A helix-borne glutamate sits beside a patch of leucine, valine and methionine side chains on this target, an EthD family reductase from Alphaproteobacteria. The binder is a nanobody, and both chains are numbered sequentially. Every structure and binding effect here is computed, not measured.

Target: MAVAQLLVYSNPAAGKEAEYNRWYDEQHIPDLLKIPGVVAAQRFTTDGGEWSYVTVYELDTADQAMVMEGIQSRVDTPAMVMSDAIDLETVKMVFCAAASPRQSR

Starting nanobody: QVQLVESGGGLVQAGGSLRLSCAASGISIRFYTIAWYRQDPGKQRALVARIYPNGSTIYDDSVKGRFTISRDNAKNTVHLQMNSLKPEDTAVYYCNAEASFLGLDYWGQGTQVTVSS

Computed backbone of the complex, before any changes:
């Protein structure tokens, strides 16, 4: 049950989009899903602008410090393998807490 | 455990050259922005040169054309080639590794550079 989201905007490194998508789908998402508090993930393409892709992680906690520590302790270890195919210069992370109850039709 | 170890400092006459090295362990520098900072007594550390994961670089205006930052990801080291040294380049130089979008920030212990006239 999601109570918050982590949005991660990113771009492939120049000329490495196929490698970026394979790594993201096959390695990165699975690694992130093992972090306590991260319960689901979905990647989206954007309609332009500074970022070509955004990943939405659904969180079962609003404790963003806990989630960030989970990422920090794993990055560049076997628990979270990184890739040259992501442009780290443009990565933007946004933690989002619910501002309202979920509404639906 | 992350460690950054600077070397290559020392005493050199004006007009000379030094090559500073920063050896990293516990992280792969490939994924970090690496920088050299200098510190004068009583002042905050000031940026000298920075190299991003994609290889692009930024230099302080006072060192442009004289200093070159480079990275060797295979050896997990970063270098600062310091040419045409001036007495005003005298300072303690620190290596910094940063992944700012993750809030990670590591520093070495510093190496003294002294340029005599």
């Amino acid at each position: 049950m999601a109570v918050a989201q982590l949005l991660v905007y990113s771009n492939p490194a120049a000329g490495k989009e196929a490698e970026y998508n394979r790594w993201y789908d096959e390695q990165h998402i699975p690694d992130l899903l093992k972090i306590p508090g991260v319960v689901a993930a979905q990647r989206f393409t954007t309609d332009g602008g500074e970022w070509s892709y955004v990943t939405v992680y659904e969180l079962d906690t609003a404790d963003q410090a806990m989630v960030m520590e989970g990422i920090q302790s794993r990055v560049d270890t076997p628990a979270m393998v990184m890739s040259d195919a992501i442009d780290l210069e443009t990565v933007k992370m946004v933690f989002c807490a619910a501002a309202s109850p979920r509404q639906s039709r | 455990q992350v460690q950054l170890v600077e070397s290559g400092g020392g005493l050199v006459q004006a007009g000379g050259s030094l090559r500073l090295s920063c050896a990293a362990s516990g992280i792969s520098i490939r994924f970090y922005t690496i920088a050299w900072y200098r510190q004068d007594p009583g002042k905050q550390r000031a940026l000298v040169a920075r190299i991003y994961p994609n290889g692009s670089t930024i230099y302080d205006d006072s060192v442009k054309g004289r200093f070159t930052i480079s990275r060797d990801n295979a050896k997990n080291t970063v270098h600062l080639q310091m040419n045409s040294l001036k007495p005003e380049d005298t300072a303690v130089y620190y290596c910094n590794a940063e992944a700012s979008f993750l809030g990670l920030d590591y520093w070495g212990q510093g190496t003294q550079v002294t340029v005599s006239s």

The glutamate is target E89. At the start, binder Y52 and P53 in CDR2 lie against it. In CDR1, R30 forms a salt bridge with target D84, and F31 covers target D76, M82 and L88. In CDR3, F101, L102 and L104 reach target L88, V91, V75 and Q72. Mutations are always in the binder.

Round 1 tries Y32M/L102F. Y32 has no steady partner, while L102 touches target V75 and hydrogen-bonds through its backbone to Q72. Computed against the running best, the pair is negative for binding. No reliable pose emerges; the phenyl ring may be too bulky, though Y32M could also be responsible.

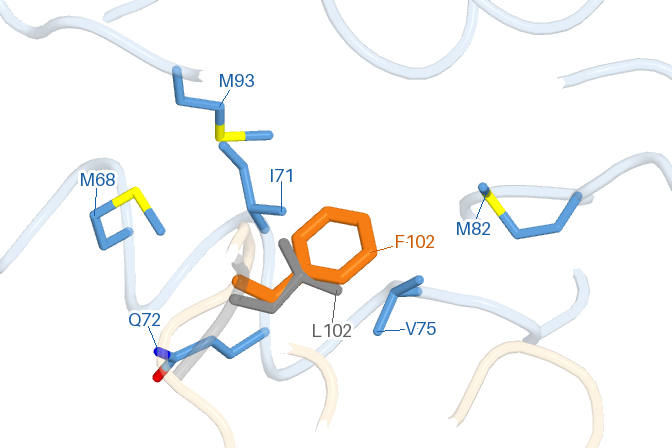
L102F near target Q72, V75 and M93, with the old side chain gray, the new one orange and target residues blue. Each close-up shows one of several predicted models, with close polar atoms joined by dashes; a bond that most other predictions lack is treated as absent in the text.

Round 2 tries Y52N/L102Q, replacing the ring against target E89 and the leucine against V75. The predicted effect is that binding gets weaker. The pose is uncertain, but a polar amide plausibly suits V75 less than leucine does.

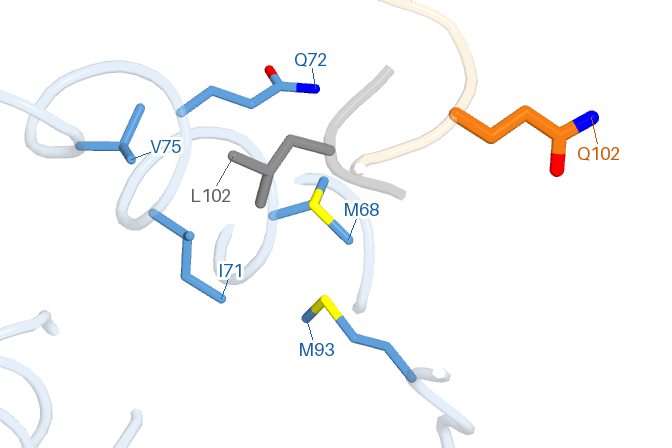
L102Q laid onto the earlier pose, near target Q72, V75 and M93.

Round 3 tries Y52L/P53T. Both old residues lean on target E89, and P53 also meets L88. The pair is predicted to make binding much stronger and becomes the running best. L52 stays against E89, while T53 keeps L88 and adds backbone and side-chain hydrogen bonds to E89. Threonine offers donors that proline lacks, a likely explanation, although neither mutation is tested alone.

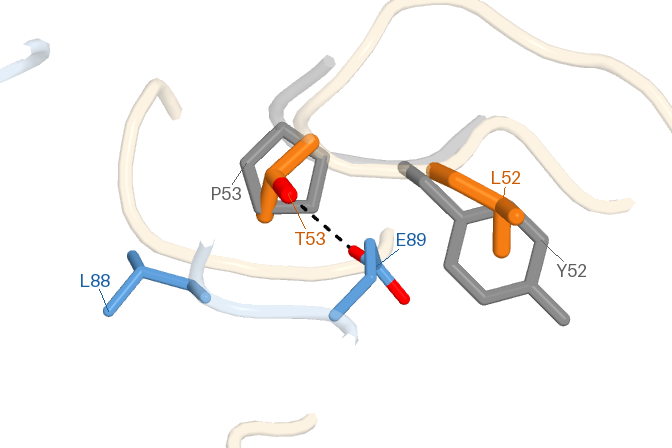
P53T and Y52L beside target L88 and E89.

Round 4 tries F31G/L102A, at the ring covering target D76, M82 and L88 and the leucine on V75. The substitutions greatly reduce predicted affinity. No dependable pose remains, probably because so much nonpolar surface disappears from two loops at once.

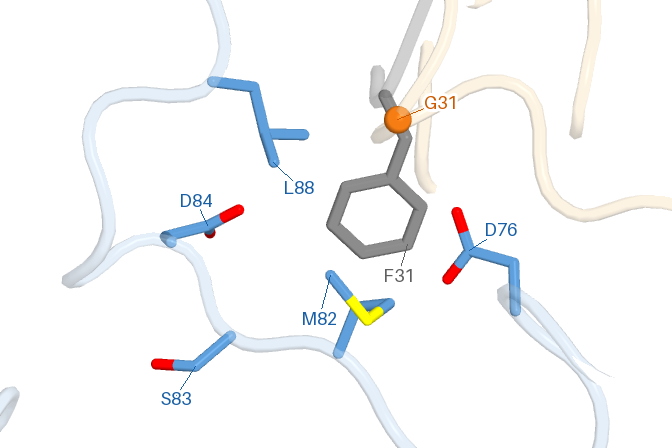
F31G near target D76, M82 and L88.

Round 5 tries R30Y/L104E. R30 pairs with target D84, and L104 rests on Q72. Evaluated together, they hurt modelled binding. The pose shifts: Y30 lies across target V75, D76, M82 and L88, and E104 only grazes Q72. Binder F31 trades D76 for I71 and V75, and binder S28 loses its hydrogen bonds to D76. The new packing apparently cannot repay the lost polar contacts.

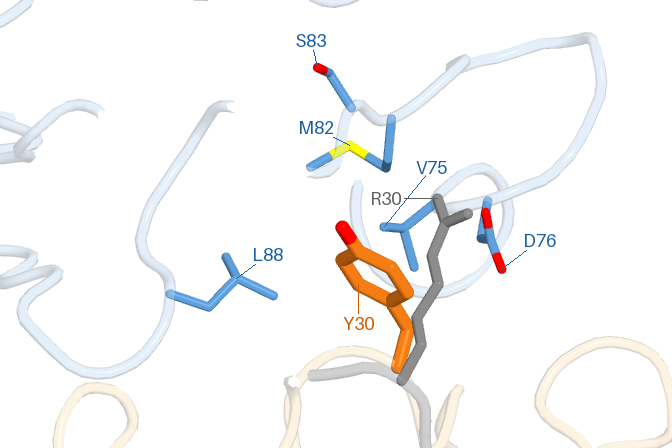
R30Y near target V75, D76, M82 and L88, with the old binder laid onto the new pose.

Round 6 tries L52F/L102S, changing the leucines against target E89 and V75. Computed against the running best, this is strongly negative for binding. The model finds no convincing pose. Serine would leave V75 poorly covered, and a ring at binder position 52 may add to the cost.

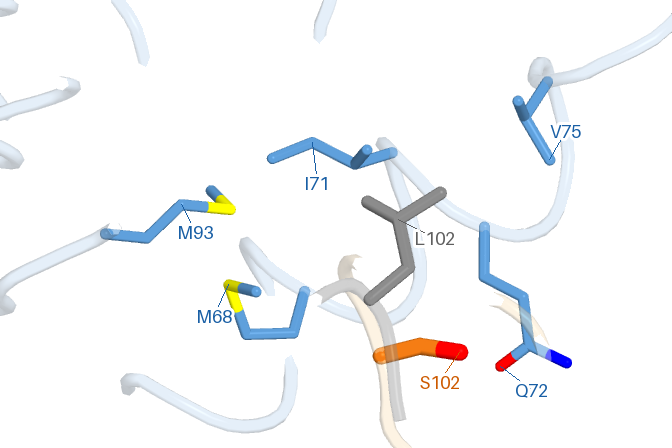
L102S near target Q72, V75 and M93.

Round 7 tries T33I/F101Y. Binder T33 hydrogen-bonds to target E89, and F101 touches L88, V91 and M93. Binding is expected to get neither stronger nor weaker, so the running best stays. I33 meets E89 without the hydrogen bond, and Y101 keeps L88 and V91 but not M93. Both changes may be tolerated, or they may cancel.

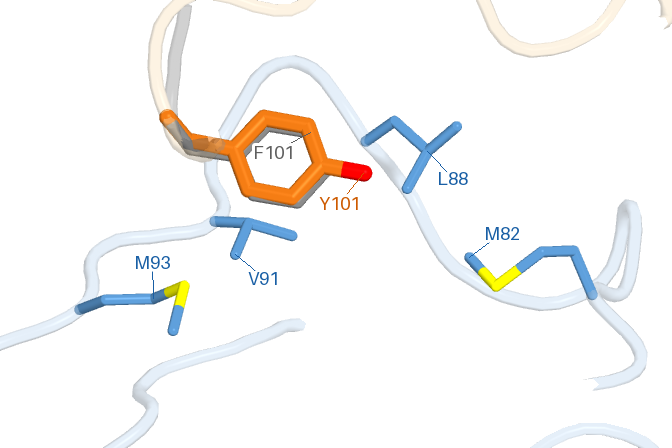
F101Y among target M82, L88, V91 and M93.

Round 8 tries S28T/T33S/L52T. S28 hydrogen-bonds to target D76 through backbone and side chain, while T33 and L52 contact E89. The set leaves predicted binding about the same and is not kept. T28 preserves both bonds, T52 still touches E89, and S33 loses contact. The bond from position 33 looks dispensable.

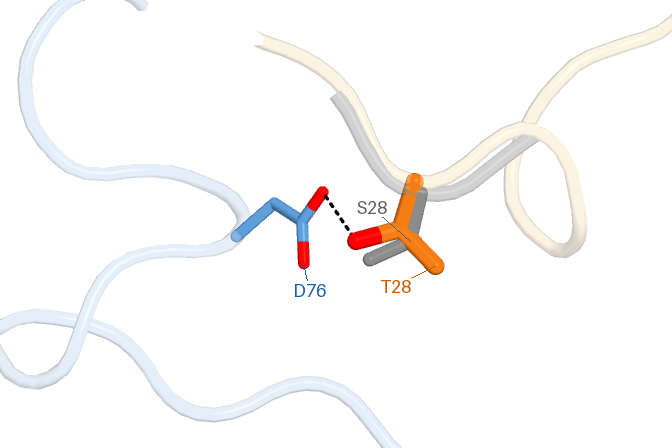
S28T beside target D76.

Round 9 tries R30E/F31R/N54Y. R30 pairs with target D84, F31 covers D76, M82 and L88, and N54 brushes E89. The substitutions sharply reduce expected affinity. The pose is unreliable, but two costs seem plausible: an acid facing D84, and a charge on the nonpolar patch.

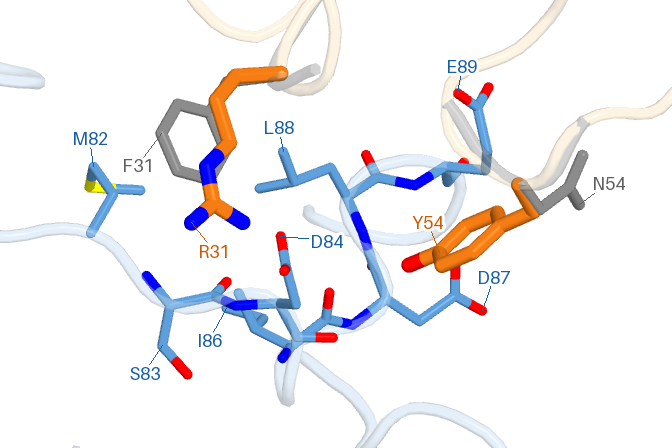
F31R and N54Y laid onto the earlier pose, near target M82, D84, L88 and E89.

Round 10 tries F31V/F101M/L104P. The two rings flank target L88, reaching D76, M82, V91 and M93 between them, and L104 meets Q72. On evaluation, the set hurts predicted binding. V31 gains V75 but loses M82, M101 keeps only M93, and P104 has no steady partner. Binder R30 gains a salt bridge to target D76 as S28 loses its backbone bond there. Thinner coverage of the patch probably accounts for the decline.

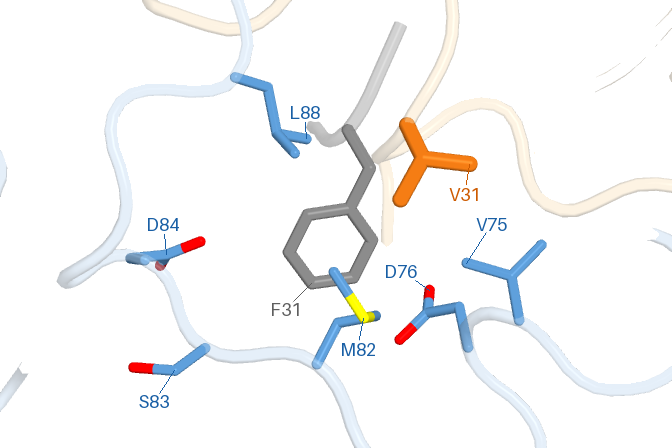
F31V near target V75, D76, M82 and L88.

Round 11 tries N54R/G103N, at residues that skim target E89 and Q72, respectively. Computed against the running best, the pair is flat for binding and is set aside. R54 forms salt bridges with target D87 and E89 and a backbone bond to E89, while N103 grazes M68 and Q72. The added contacts do not explain the flat result, though exposed salt bridges often yield little in water.

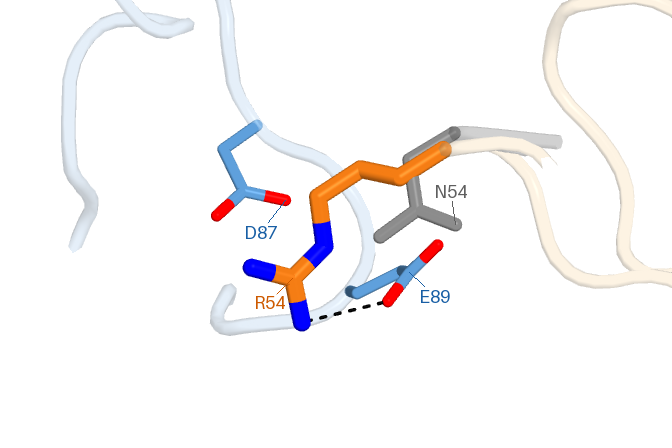
N54R beside target D87 and E89.

Round 12 tries F31Y/T33S/F101W, changing both rings around target L88 and the threonine bonded to E89. The modelled effect on binding is about nil, and the running best stays. Y31 retains the old contacts, W101 adds target M82, S33 loses E89, and binder S28 drops its side-chain bond to D76. Both ring positions seem to accept other aromatics.

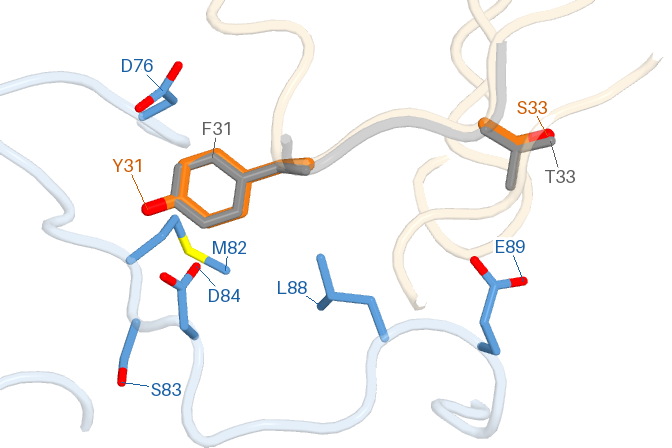
F31Y and T33S near target D76, M82, L88 and E89.

Round 13 tries S28I/T53L. S28 hydrogen-bonds to target D76, and T53 bonds to E89 while touching L88. The pair makes modelled binding much weaker. No trustworthy pose results, perhaps because two carboxylates now face larger hydrocarbon groups in place of hydroxyls.

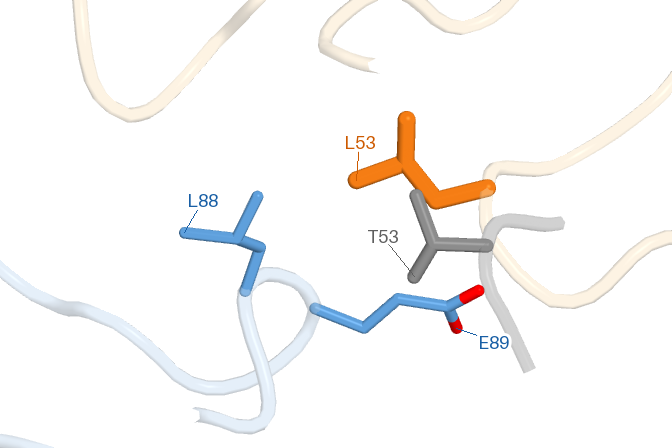
T53L near target L88 and E89.

Round 14 tries R30A/T33I/L102I, at residues contacting target D84, E89 and V75, respectively. The substitutions greatly reduce computed affinity, and the pose is again uncertain. T33I appeared without net harm in round 7, so suspicion falls on the missing arginine or the altered branching at position 102.

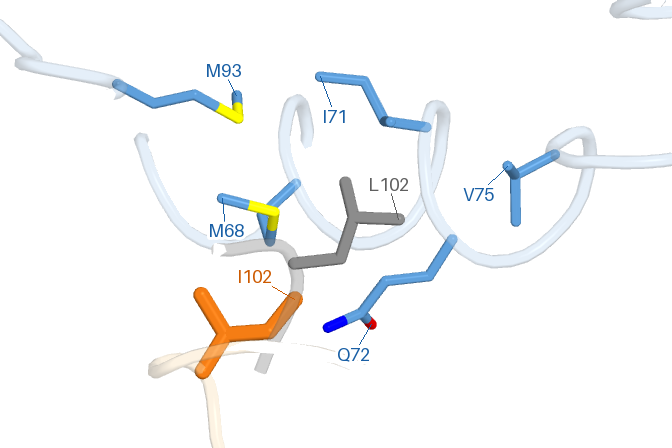
L102I laid onto the earlier pose, near target Q72, V75 and M93.

Round 15 tries T33V/F101Y. T33 bonds to target E89, and F101 touches L88, V91 and M93. Evaluated together, they help predicted binding and join the running best. V33 only brushes E89, and Y101 meets L88 and V91. This design differs from round 7 solely in having valine for isoleucine, so the smaller side chain appears to fit better, though the contacts do not show why.

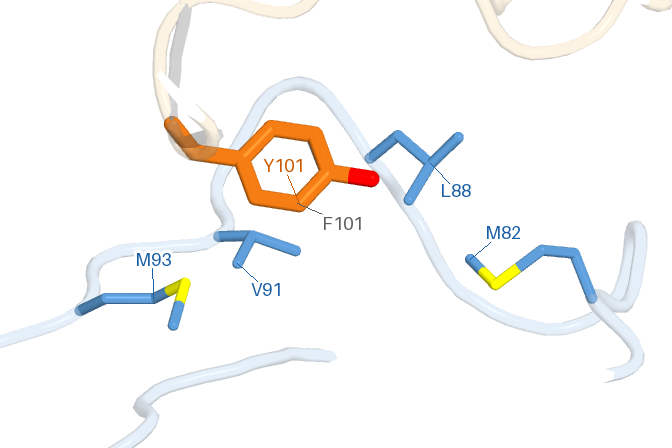
F101Y among target M82, L88, V91 and M93.

Round 16 tries F31A/L52I. F31 now covers target D76, M82, S83 and L88, and L52 lies against E89. Computed against the running best, the pair is negative for binding. I52 keeps E89, but A31 merely skims V75, D76 and L88. As in round 10, binder R30 gains a salt bridge to D76 and S28 loses its backbone bond. The missing ring is the likelier cause.

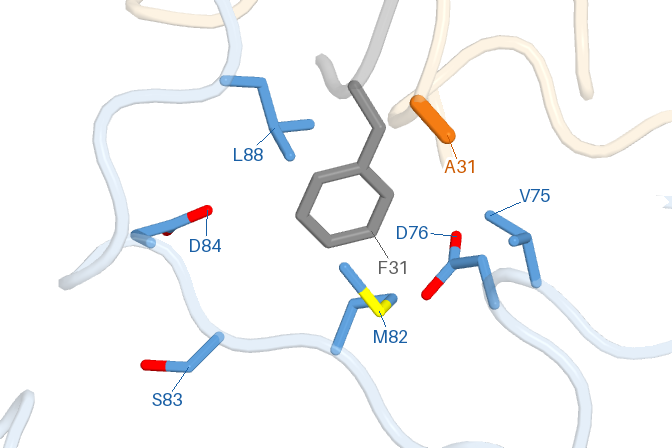
F31A near target V75, D76, M82 and L88.

Round 17 tries S28T/A99R/G103N. S28 bonds to target D76, A99 has no steady partner, and G103 grazes Q72. The predicted effect is that binding gets stronger, and all three are kept. T28 retains only the backbone bond, R99 lies against target V75, and N103 brushes M68 and Q72. Binder I27 and Y32 take over packing against D76 from F31, with Y32 adding a hydrogen bond. S28T and G103N each appeared in neutral sets, which points toward A99R without isolating it.

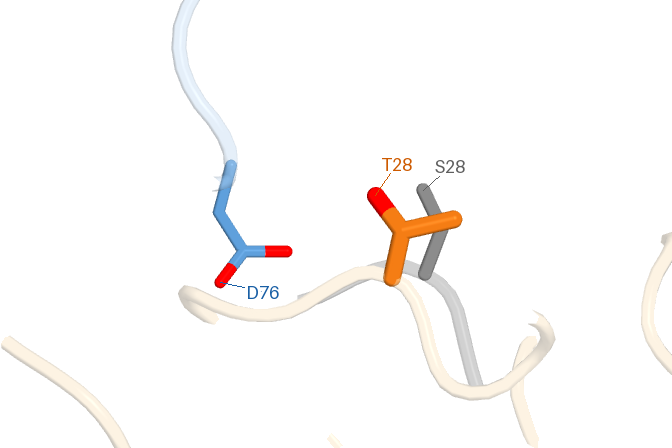
S28T beside target D76.

The best design overall carries S28T/T33V/Y52L/P53T/A99R/F101Y/G103N. It is predicted to bind far better than the start, with a confidently modelled interface.

Final nanobody: QVQLVESGGGLVQAGGSLRLSCAASGITIRFYVIAWYRQDPGKQRALVARILTNGSTIYDDSVKGRFTISRDNAKNTVHLQMNSLKPEDTAVYYCNAERSYLNLDYWGQGTQVTVSS

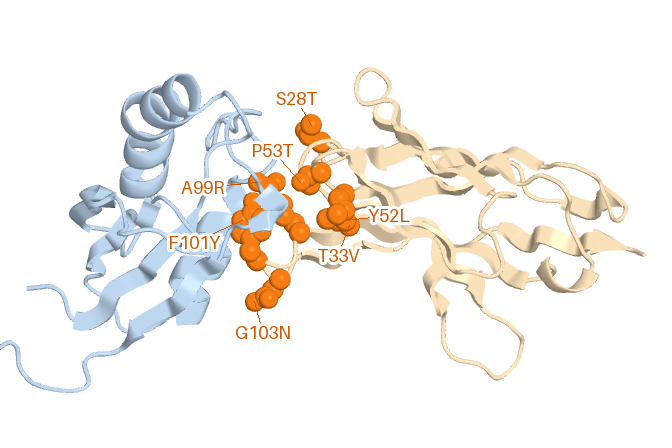
The final complex, with the target pale blue, the binder pale orange and the changed side chains as orange spheres.

The predictions favor a binder that covers the target's nonpolar patch and offers hydrogen bonds to the acids around it. Aromatic rings at binder positions 31 and 101 suit target M82, L88, V91 and M93. Leucine is favored at 102, where it finally meets target I71, V75 and M93 and bonds to Q72. Every design replacing it fares worse, though always with other mutations present. Binder L104 also rests on Q72, and R99 adds cover over V75.

Among the acids, target E89 favors threonine at binder position 53, with leucine at 52 and valine at 33 nearby. D76 suits serine or threonine at 28, joined by Y32, and D84 suits arginine at 30. The predictions argue against shrinking or charging position 31, removing that arginine, or swapping the hydroxyls at 28 and 53 for bulky hydrocarbons. Extra salt bridges from position 54 bring no evident computed gain.